The site on the alpha subunit of protocatechuate 3,4-dioxygenase from Lentzea posed a mixed chemical problem. Its strands and loops placed aromatic and aliphatic side chains among charged groups and exposed backbone, so a partner had to cover greasy surface without stranding the polar atoms nearby.

Target sequence: MTEATPGQTVGPFFHHALAYPGDSELVPFGAAGSVVLHGHVYDGAGDPVPDAMIEIRQADASGVVPAVGGSLRRRGSAFTGWGRCCTDAAGHYWFSTVEPGLPFFAVTVFARGLLDRLFTRIYLPDATDAVDGLVATRETDGRLRFDIHLQGPSETVFFTFPRT

Starting binder, an 83-residue minibinder: DPPKRTLVFIRPSKATTLDELTKEVIANVRKELGDIEVDEDIEKDEEEGKVEFNVYSYEEGSDYHVRARKNGPKKIFLLIEQQ

The predicted pose of the binder on its target:
Amino acid sequence: MTEATPGQTVGPFFHHALAYPGDSELVPFGAAGSVVLHGHVYDGAGDPVPDAMIEIRQADASGVVPAVGGSLRRRGSAFTGWGRCCTDAAGHYWFSTVEPGLPFFAVTVFARGLLDRLFTRIYLPDATDAVDGLVATRETDGRLRFDIHLQGPSETVFFTFPRT
Amino acid sequence: DPPKRTLVFIRPSKATTLDELTKEVIANVRKELGDIEVDEDIEKDEEEGKVEFNVYSYEEGSDYHVRARKNGPKKIFLLIEQQ
């Protein structure tokens, strides 16, 4: 595995240098038909994690997953299905998006001190076959809330991929 | 440098003009941040139903940028970002 030169490891500052303002706005903030997905990231002690980065990938409202860098843009779709957000000082993240027709967000979590990124999903409240513990709460104002617990008694369910 | 705070809300709105919207947004920001000083330069976009401005939070000693957008006749989306 040769992901970085000697003495240069992938870290939060590298990901932060790649983060662009507006990466959390998969659609313009406040646009008609948009929703807010938000929550907090906590460590195993229940403290907020202010240096995490959350990536999401999702289908559009019709359930179609956009092709990255492909011909779908030429067919009138501007929606990429990709977003990134670094947590703030309180461990808070947010996205402006649409509810996916394939009713979950694929989530990748990066944080300082993790050896490997973590994978999970956030399911819409009405999704069928959602994994227990991975369902977002619809708040009374319509926002979707999901808190991510990296460890501890409330640890979020993370998916693992076999090495062999 | 430490990560900045960002607050994101969807709130009810009765505003029918941008001036009314601006007053509503300032009131909402005061609910979240306490004592604030609102910068006189308020950007208004009638076509998009948007207002943008800066505030200073006396309690936190911090500047915030505020973006609000009317979403239909009864709601606003409100973003409050620490600078």

Every structure and outcome here came from computation, with nothing measured in an assay.

At the start, the binder's first strand and the loop before it lay against target residues including D88, H92, W94 and R143. Its fifth and sixth strands met the target loop running from E25 to A31. Each candidate carried replacements in the binder and was compared with the running best, initially the starting design.

Owing to T to M at position 6 and V to N at position 8, the modelled complex weakened sharply. Both sat in the first strand, where T6 had hydrogen-bonded through backbone to target D88 and H92, and V8 had rested against target F29, V36 and W94. No reliable pose emerged. Losing two β-branched residues, which favor strands, may have unsettled this edge.

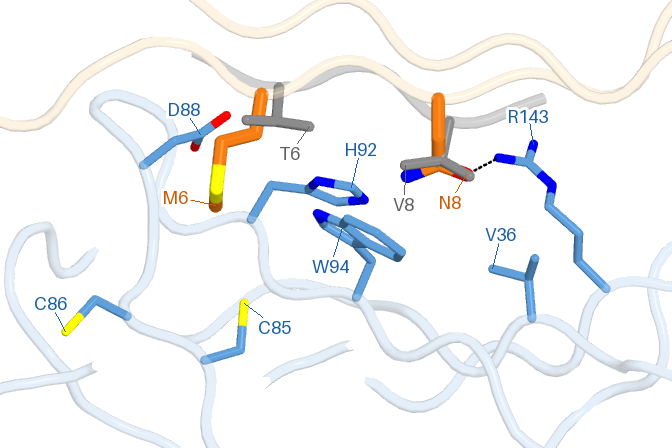
T6M and V8N near target V36, D88, H92, W94 and R143, with old side chains gray, new ones orange and target residues blue. The close-ups each come from a single predicted structure, whose polar contacts are dashed; the discussion ignores those that don't recur across predictions.

What R to V at position 69 and F to V at position 77 did to predicted binding was reduce it greatly. On the fifth strand, V69 lost arginine's hydrogen bond to the target's F29 backbone and its contact with A31. On the sixth, V77 no longer reached target V36. Binder V8 also left F29, and binder N71 lost its hydrogen bonds to target G30 and A31, suggesting that the shorter side chains loosened the whole patch.

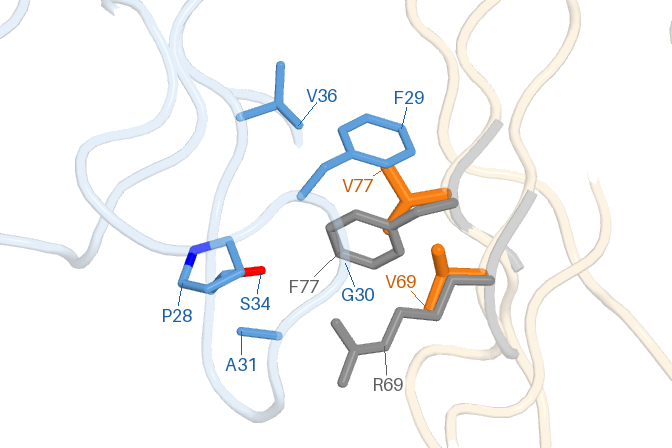
F77V and R69V beside target F29, G30, A31 and V36.

For R to W at position 67 with F to I at position 77, the computed verdict was strongly unfavorable. Tryptophan could not reproduce the salt bridge from R67, on the fifth strand, to target E25, and isoleucine lacked the ring that had covered target F29, G30 and V36. Either loss could have mattered, and the model could not place the binder with confidence.

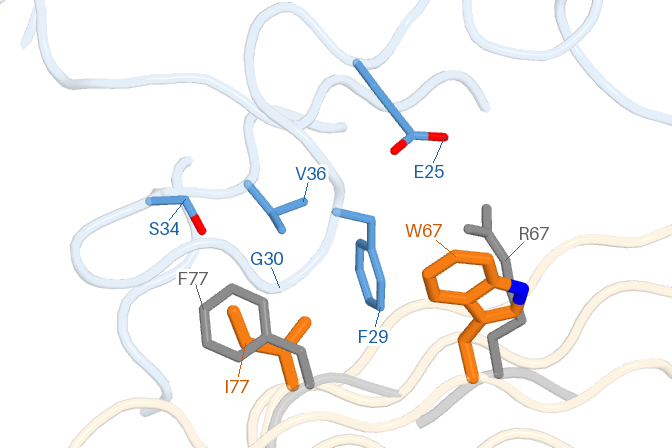
F77I and R67W near target E25, F29, G30 and V36.

Under P to M at position 3 and T to R at position 6, expected binding was much worse. The loop residue P3 had lain against target P50, D88 and A89, and T6 against target W94. The new arrangement was uncertain, but a long side chain at position 6, as with the earlier methionine, may have crowded the backbone hydrogen bonds.

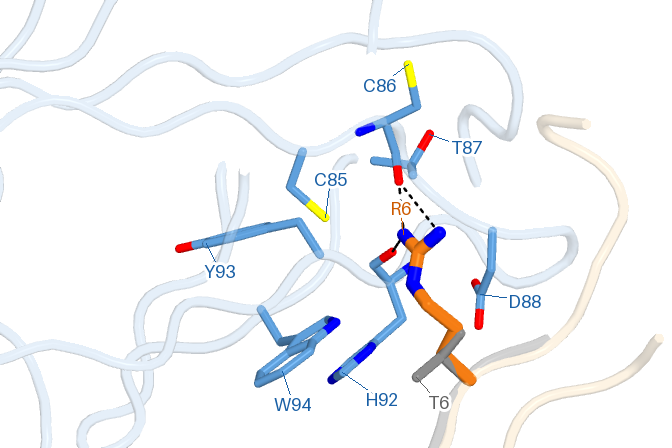
T6R beside target D88, H92 and W94.

Once L to E at position 78 and L to I at position 79 were considered, binding was expected to fall far below the running best. Within the sixth strand, L78 had only grazed target F29, whereas L79 had nestled against F29 and W94. With no dependable pose, the new charge and the shifted branch point both remained possible causes.

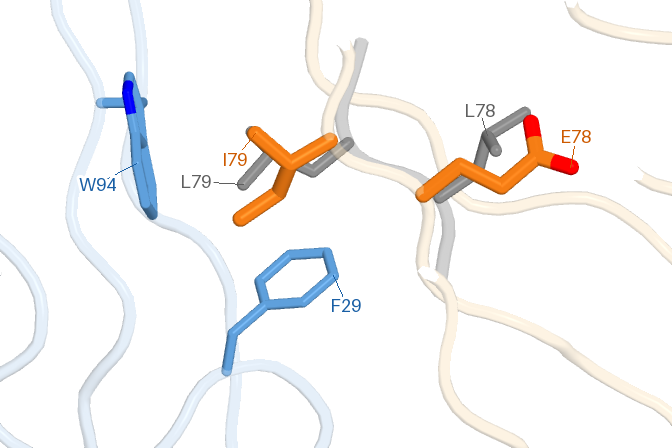
L79I and L78E with target F29 and W94.

The thing to know about K to R at position 4, V to P at position 8 and R to H at position 67 was that they greatly weakened the predicted interaction. The loop residue K4 had been marginal, but V8 had made a backbone hydrogen bond to target R143. Proline has no amide hydrogen and distorts strands, while histidine is short and mostly neutral, a poor partner for target E25. These were inferences, since the pose was unresolved.

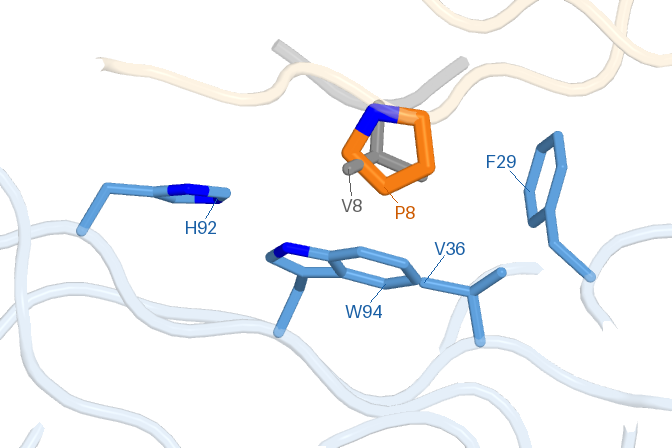
V8P among target F29, V36, H92 and W94.

Owing to P to R at position 3 and R to L at position 5, the modelled complex strengthened. In this loop, R5 had only brushed target D88, whereas L5 settled against target A89, a suitably nonpolar neighbor. R3 kept only A89 of proline's partners, and binder R69 lost its hydrogen bond to target F29. Leucine's packing plausibly helped, though neither replacement was tested alone. This candidate became the running best.

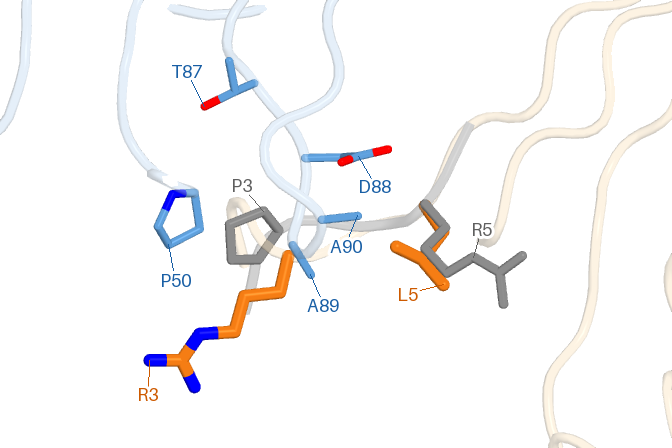
P3R and R5L near target P50, D88, A89 and A90.

What P to K at position 2, V to A at position 25 and Q to E at position 82 did to predicted binding was lower it steeply. K2 gained a loop contact with target A89, while the helix position 25 and sixth-strand position 82 stayed clear of the target. Binder R69 regained its F29 hydrogen bond but left target A31, and binder F77 left target V36. A smaller residue in the helix might have shifted the fold, but the cause was unclear.

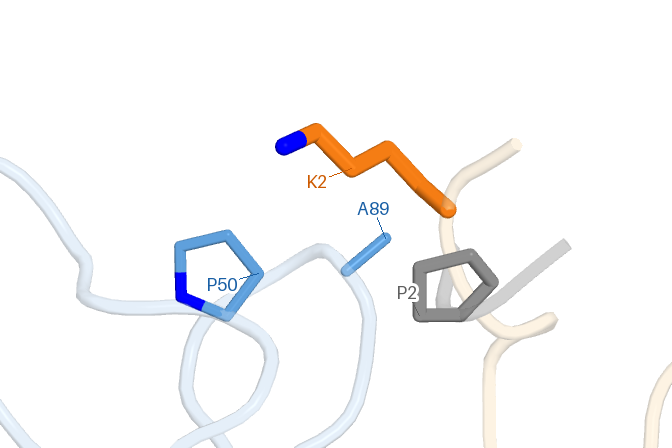
P2K near target P50 and A89, with the old binder laid onto the new pose.

Looking at R to G at position 67, R to K at position 69 and F to Y at position 77, the computed verdict was heavily unfavorable. No credible pose was found. Glycine removed the partner for target E25, lysine shortened the reach over target G30 and A31, and tyrosine brought a hydroxyl to a largely nonpolar patch. Their shares could not be separated.

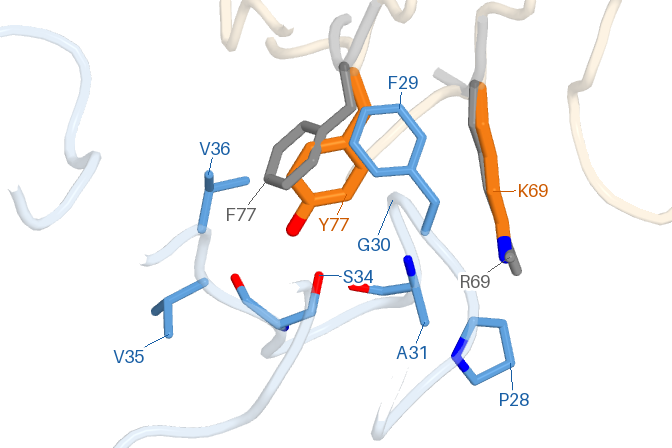
F77Y and R69K, laid onto the earlier design's pose, near target F29, G30, A31 and V36.

Under P to K at position 2, V to I at position 8 and F to I at position 77, predicted binding was far worse. P2 had made no lasting contact, but V8 and F77 had shared target F29 and V36. The binder's placement became uncertain even though both positions stayed hydrophobic, hinting that shape mattered as well.

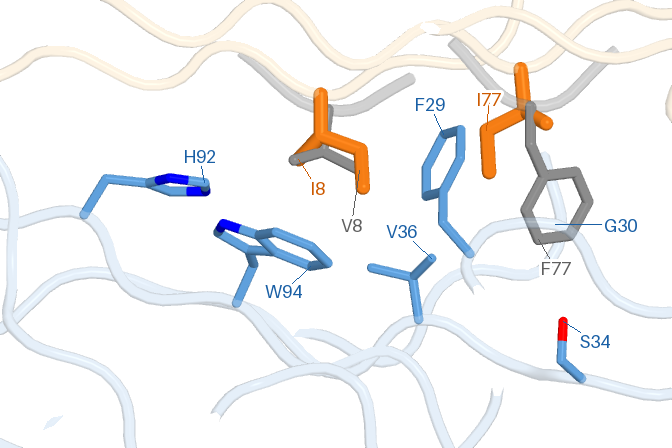
V8I and F77I around target F29, G30, V36 and W94.

With K to E at position 44 and E to Q at position 81, binding was expected to rise above the running best. Position 44, on the third strand, stayed away from the target. On the sixth strand, Q81 lightly touched target W94, which E81 had not. A neutral amide may have suited the ring better than a carboxylate, but so faint a contact explained little. Both replacements were carried forward.

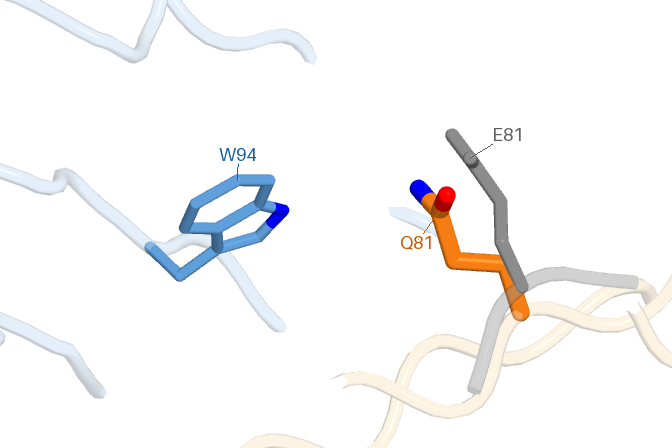
E81Q beside target W94.

Taken together, L to V at position 5, R to N at position 67 and R to Y at position 69 severely weakened the predicted interaction. L5 had been lying against target A89 and A90, and the two arginines had engaged target E25, G30 and A31. No trustworthy pose remained, perhaps because the loop residue shrank just as the fifth strand lost two long cations.

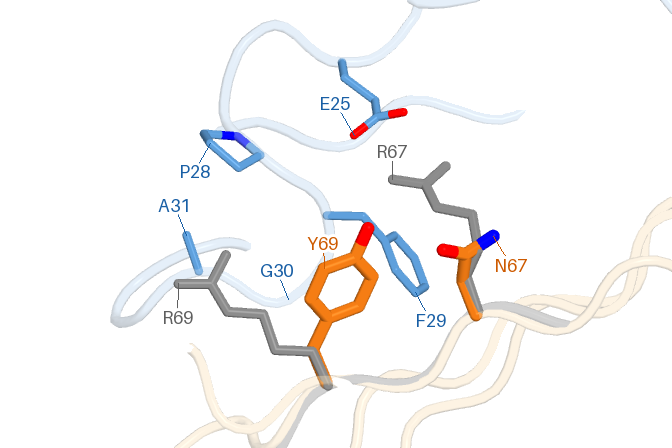
R69Y and R67N, laid onto the earlier design's pose, near target E25, G30 and A31.

Owing to K to Q at position 4, R to Q at position 69 and L to M at position 79, the modelled complex weakened considerably. Q4 still skimmed target D88, and M79 kept leucine's contacts with target F29 and W94. The visible difference was that Q69 reached target G30 but not A31, which pointed toward position 69 without isolating it.

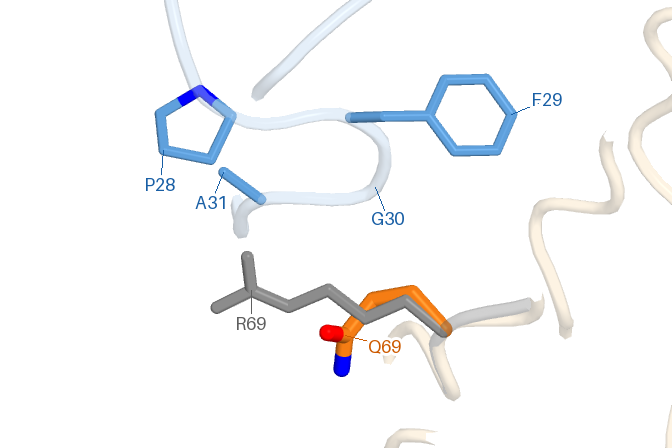
R69Q beside target F29, G30 and A31.

What I to Y at position 10 and L to G at position 79 did to expected binding was cut it drastically. I10, in the first strand, had leaned on target D141 and R143, where tyrosine may have been too bulky. Glycine left no side chain to cover target F29 and W94. The model gave no firm pose to distinguish these explanations.

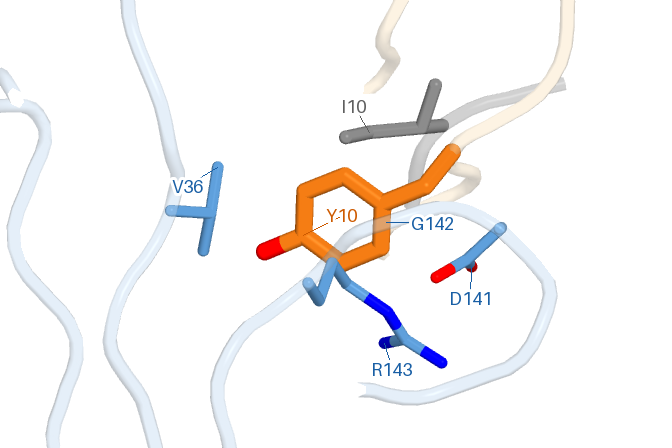
I10Y, laid onto the earlier design's pose, near target D141, G142 and R143.

For R to K at position 69 and K to V at position 70, the computed verdict was decidedly unfavorable. V70, on the fifth strand, grazed target G30 just as lysine had. K69 preserved the positive charge yet lost target A31, suggesting that arginine's length and flat guanidinium group offered something charge alone did not. The valine could also have contributed.

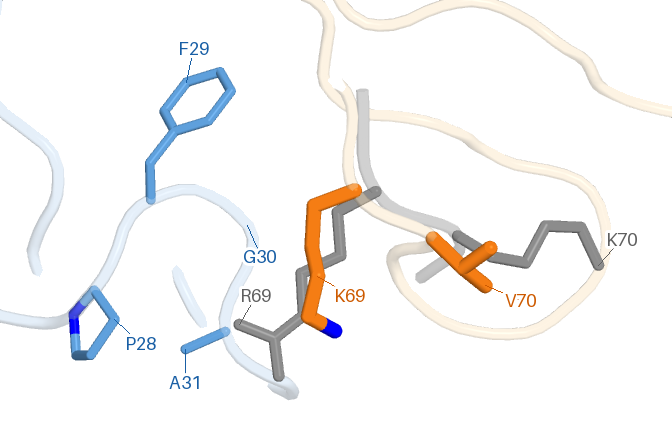
R69K and K70V near target F29, G30 and A31.

Under R to K at position 30, G to K at position 61 and I to F at position 76, predicted binding was better. These positions lay in the binder's first helix, fifth strand and sixth strand, and none held a steady target contact before or after. Contacts therefore did not explain the gain, which may have come through the binder's own fold. All three entered the running best.

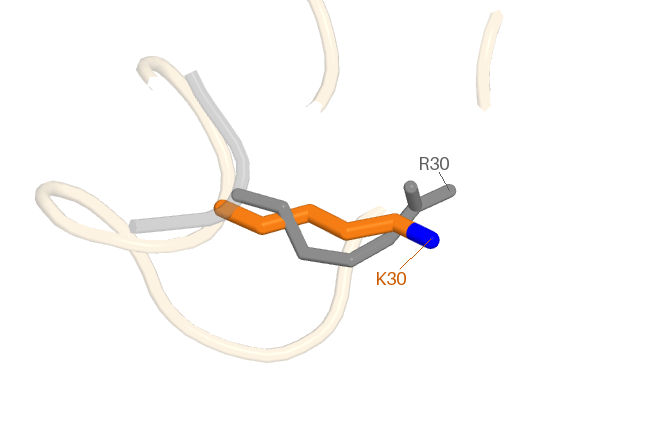
R30K, with no target residue close enough to be drawn.

Once V to S at position 8, K to R at position 70 and F to L at position 77 were considered, binding was expected to drop far below the running best. K70 had been peripheral, but V8 had covered target F29 and V36, and F77 had spanned target F29, G30, S34 and V36. The pose was doubtful, and a small polar serine and a ringless leucine probably left this surface poorly filled.

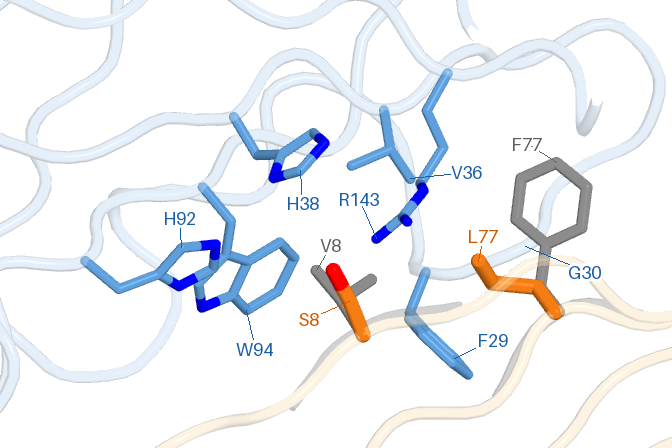
F77L and V8S among target F29, G30, V36, W94 and R143.

The thing to know about R to H at position 67 and L to I at position 79 was that they weakened the predicted interaction substantially. They disturbed the binder's salt bridge to target E25 and its packing against target F29 and W94, and no convincing pose resulted. Each had appeared in an earlier weakened candidate, but never alone.

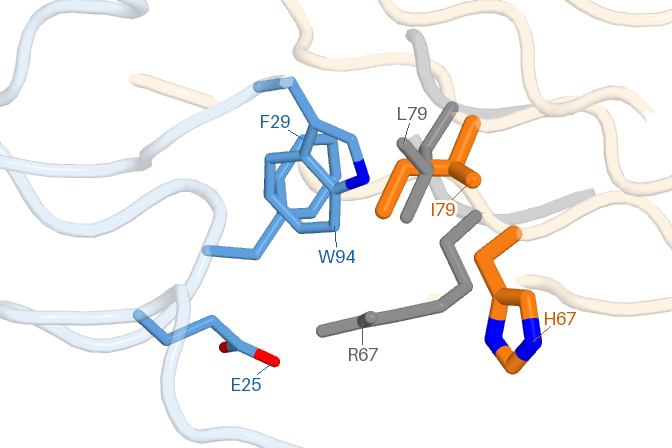
L79I and R67H near target E25, F29 and W94.

The best design overall carried R3, L5, K30, E44, K61, F76 and Q81. Its modelled interface was confident, and its predicted binding was far better than that of the starting design.

Final binder sequence: DPRKLTLVFIRPSKATTLDELTKEVIANVKKELGDIEVDEDIEEDEEEGKVEFNVYSYEEKSDYHVRARKNGPKKFFLLIQQQ

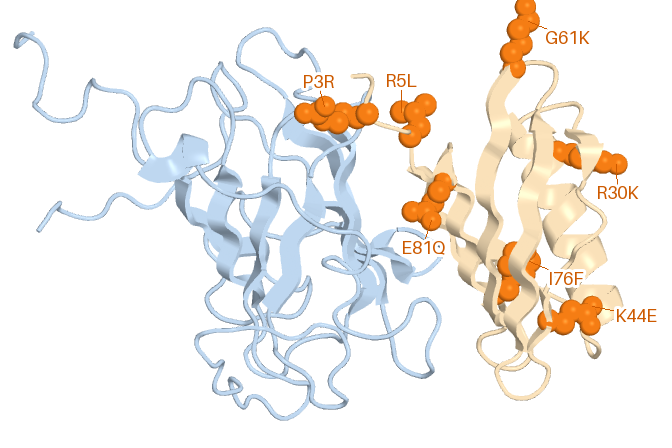
The whole final complex, with the target pale blue, the binder pale orange and side chains that differ from the start as orange spheres.

The predictions favored keeping the central contacts and making changes around them, although replacements always came in groups, so individual preferences were inferred. Along the binder's first strand, they favored compact β-branched residues: T6 for backbone hydrogen bonds to target D88 and H92, V8 for packing on target F29 and V36 and a backbone bond to R143, and I10 against target D141 and R143. Ahead of that strand, nonpolar L5 suited target A89 and A90. The hydrophobic surface around target F29 favored an aromatic F77, reaching V36, and L79, reaching W94. The neighboring target loop favored R67 for a salt bridge to E25, R69 lying across G30 and A31, and N71 hydrogen-bonding to their backbone.

The predictions disfavored candidates with long side chains at binder position 6, polar residues or proline at position 8, or no cation at position 67. They also disfavored those that gave up R69's reach to target A31 or carried seemingly conservative substitutes for V8, F77 or L79.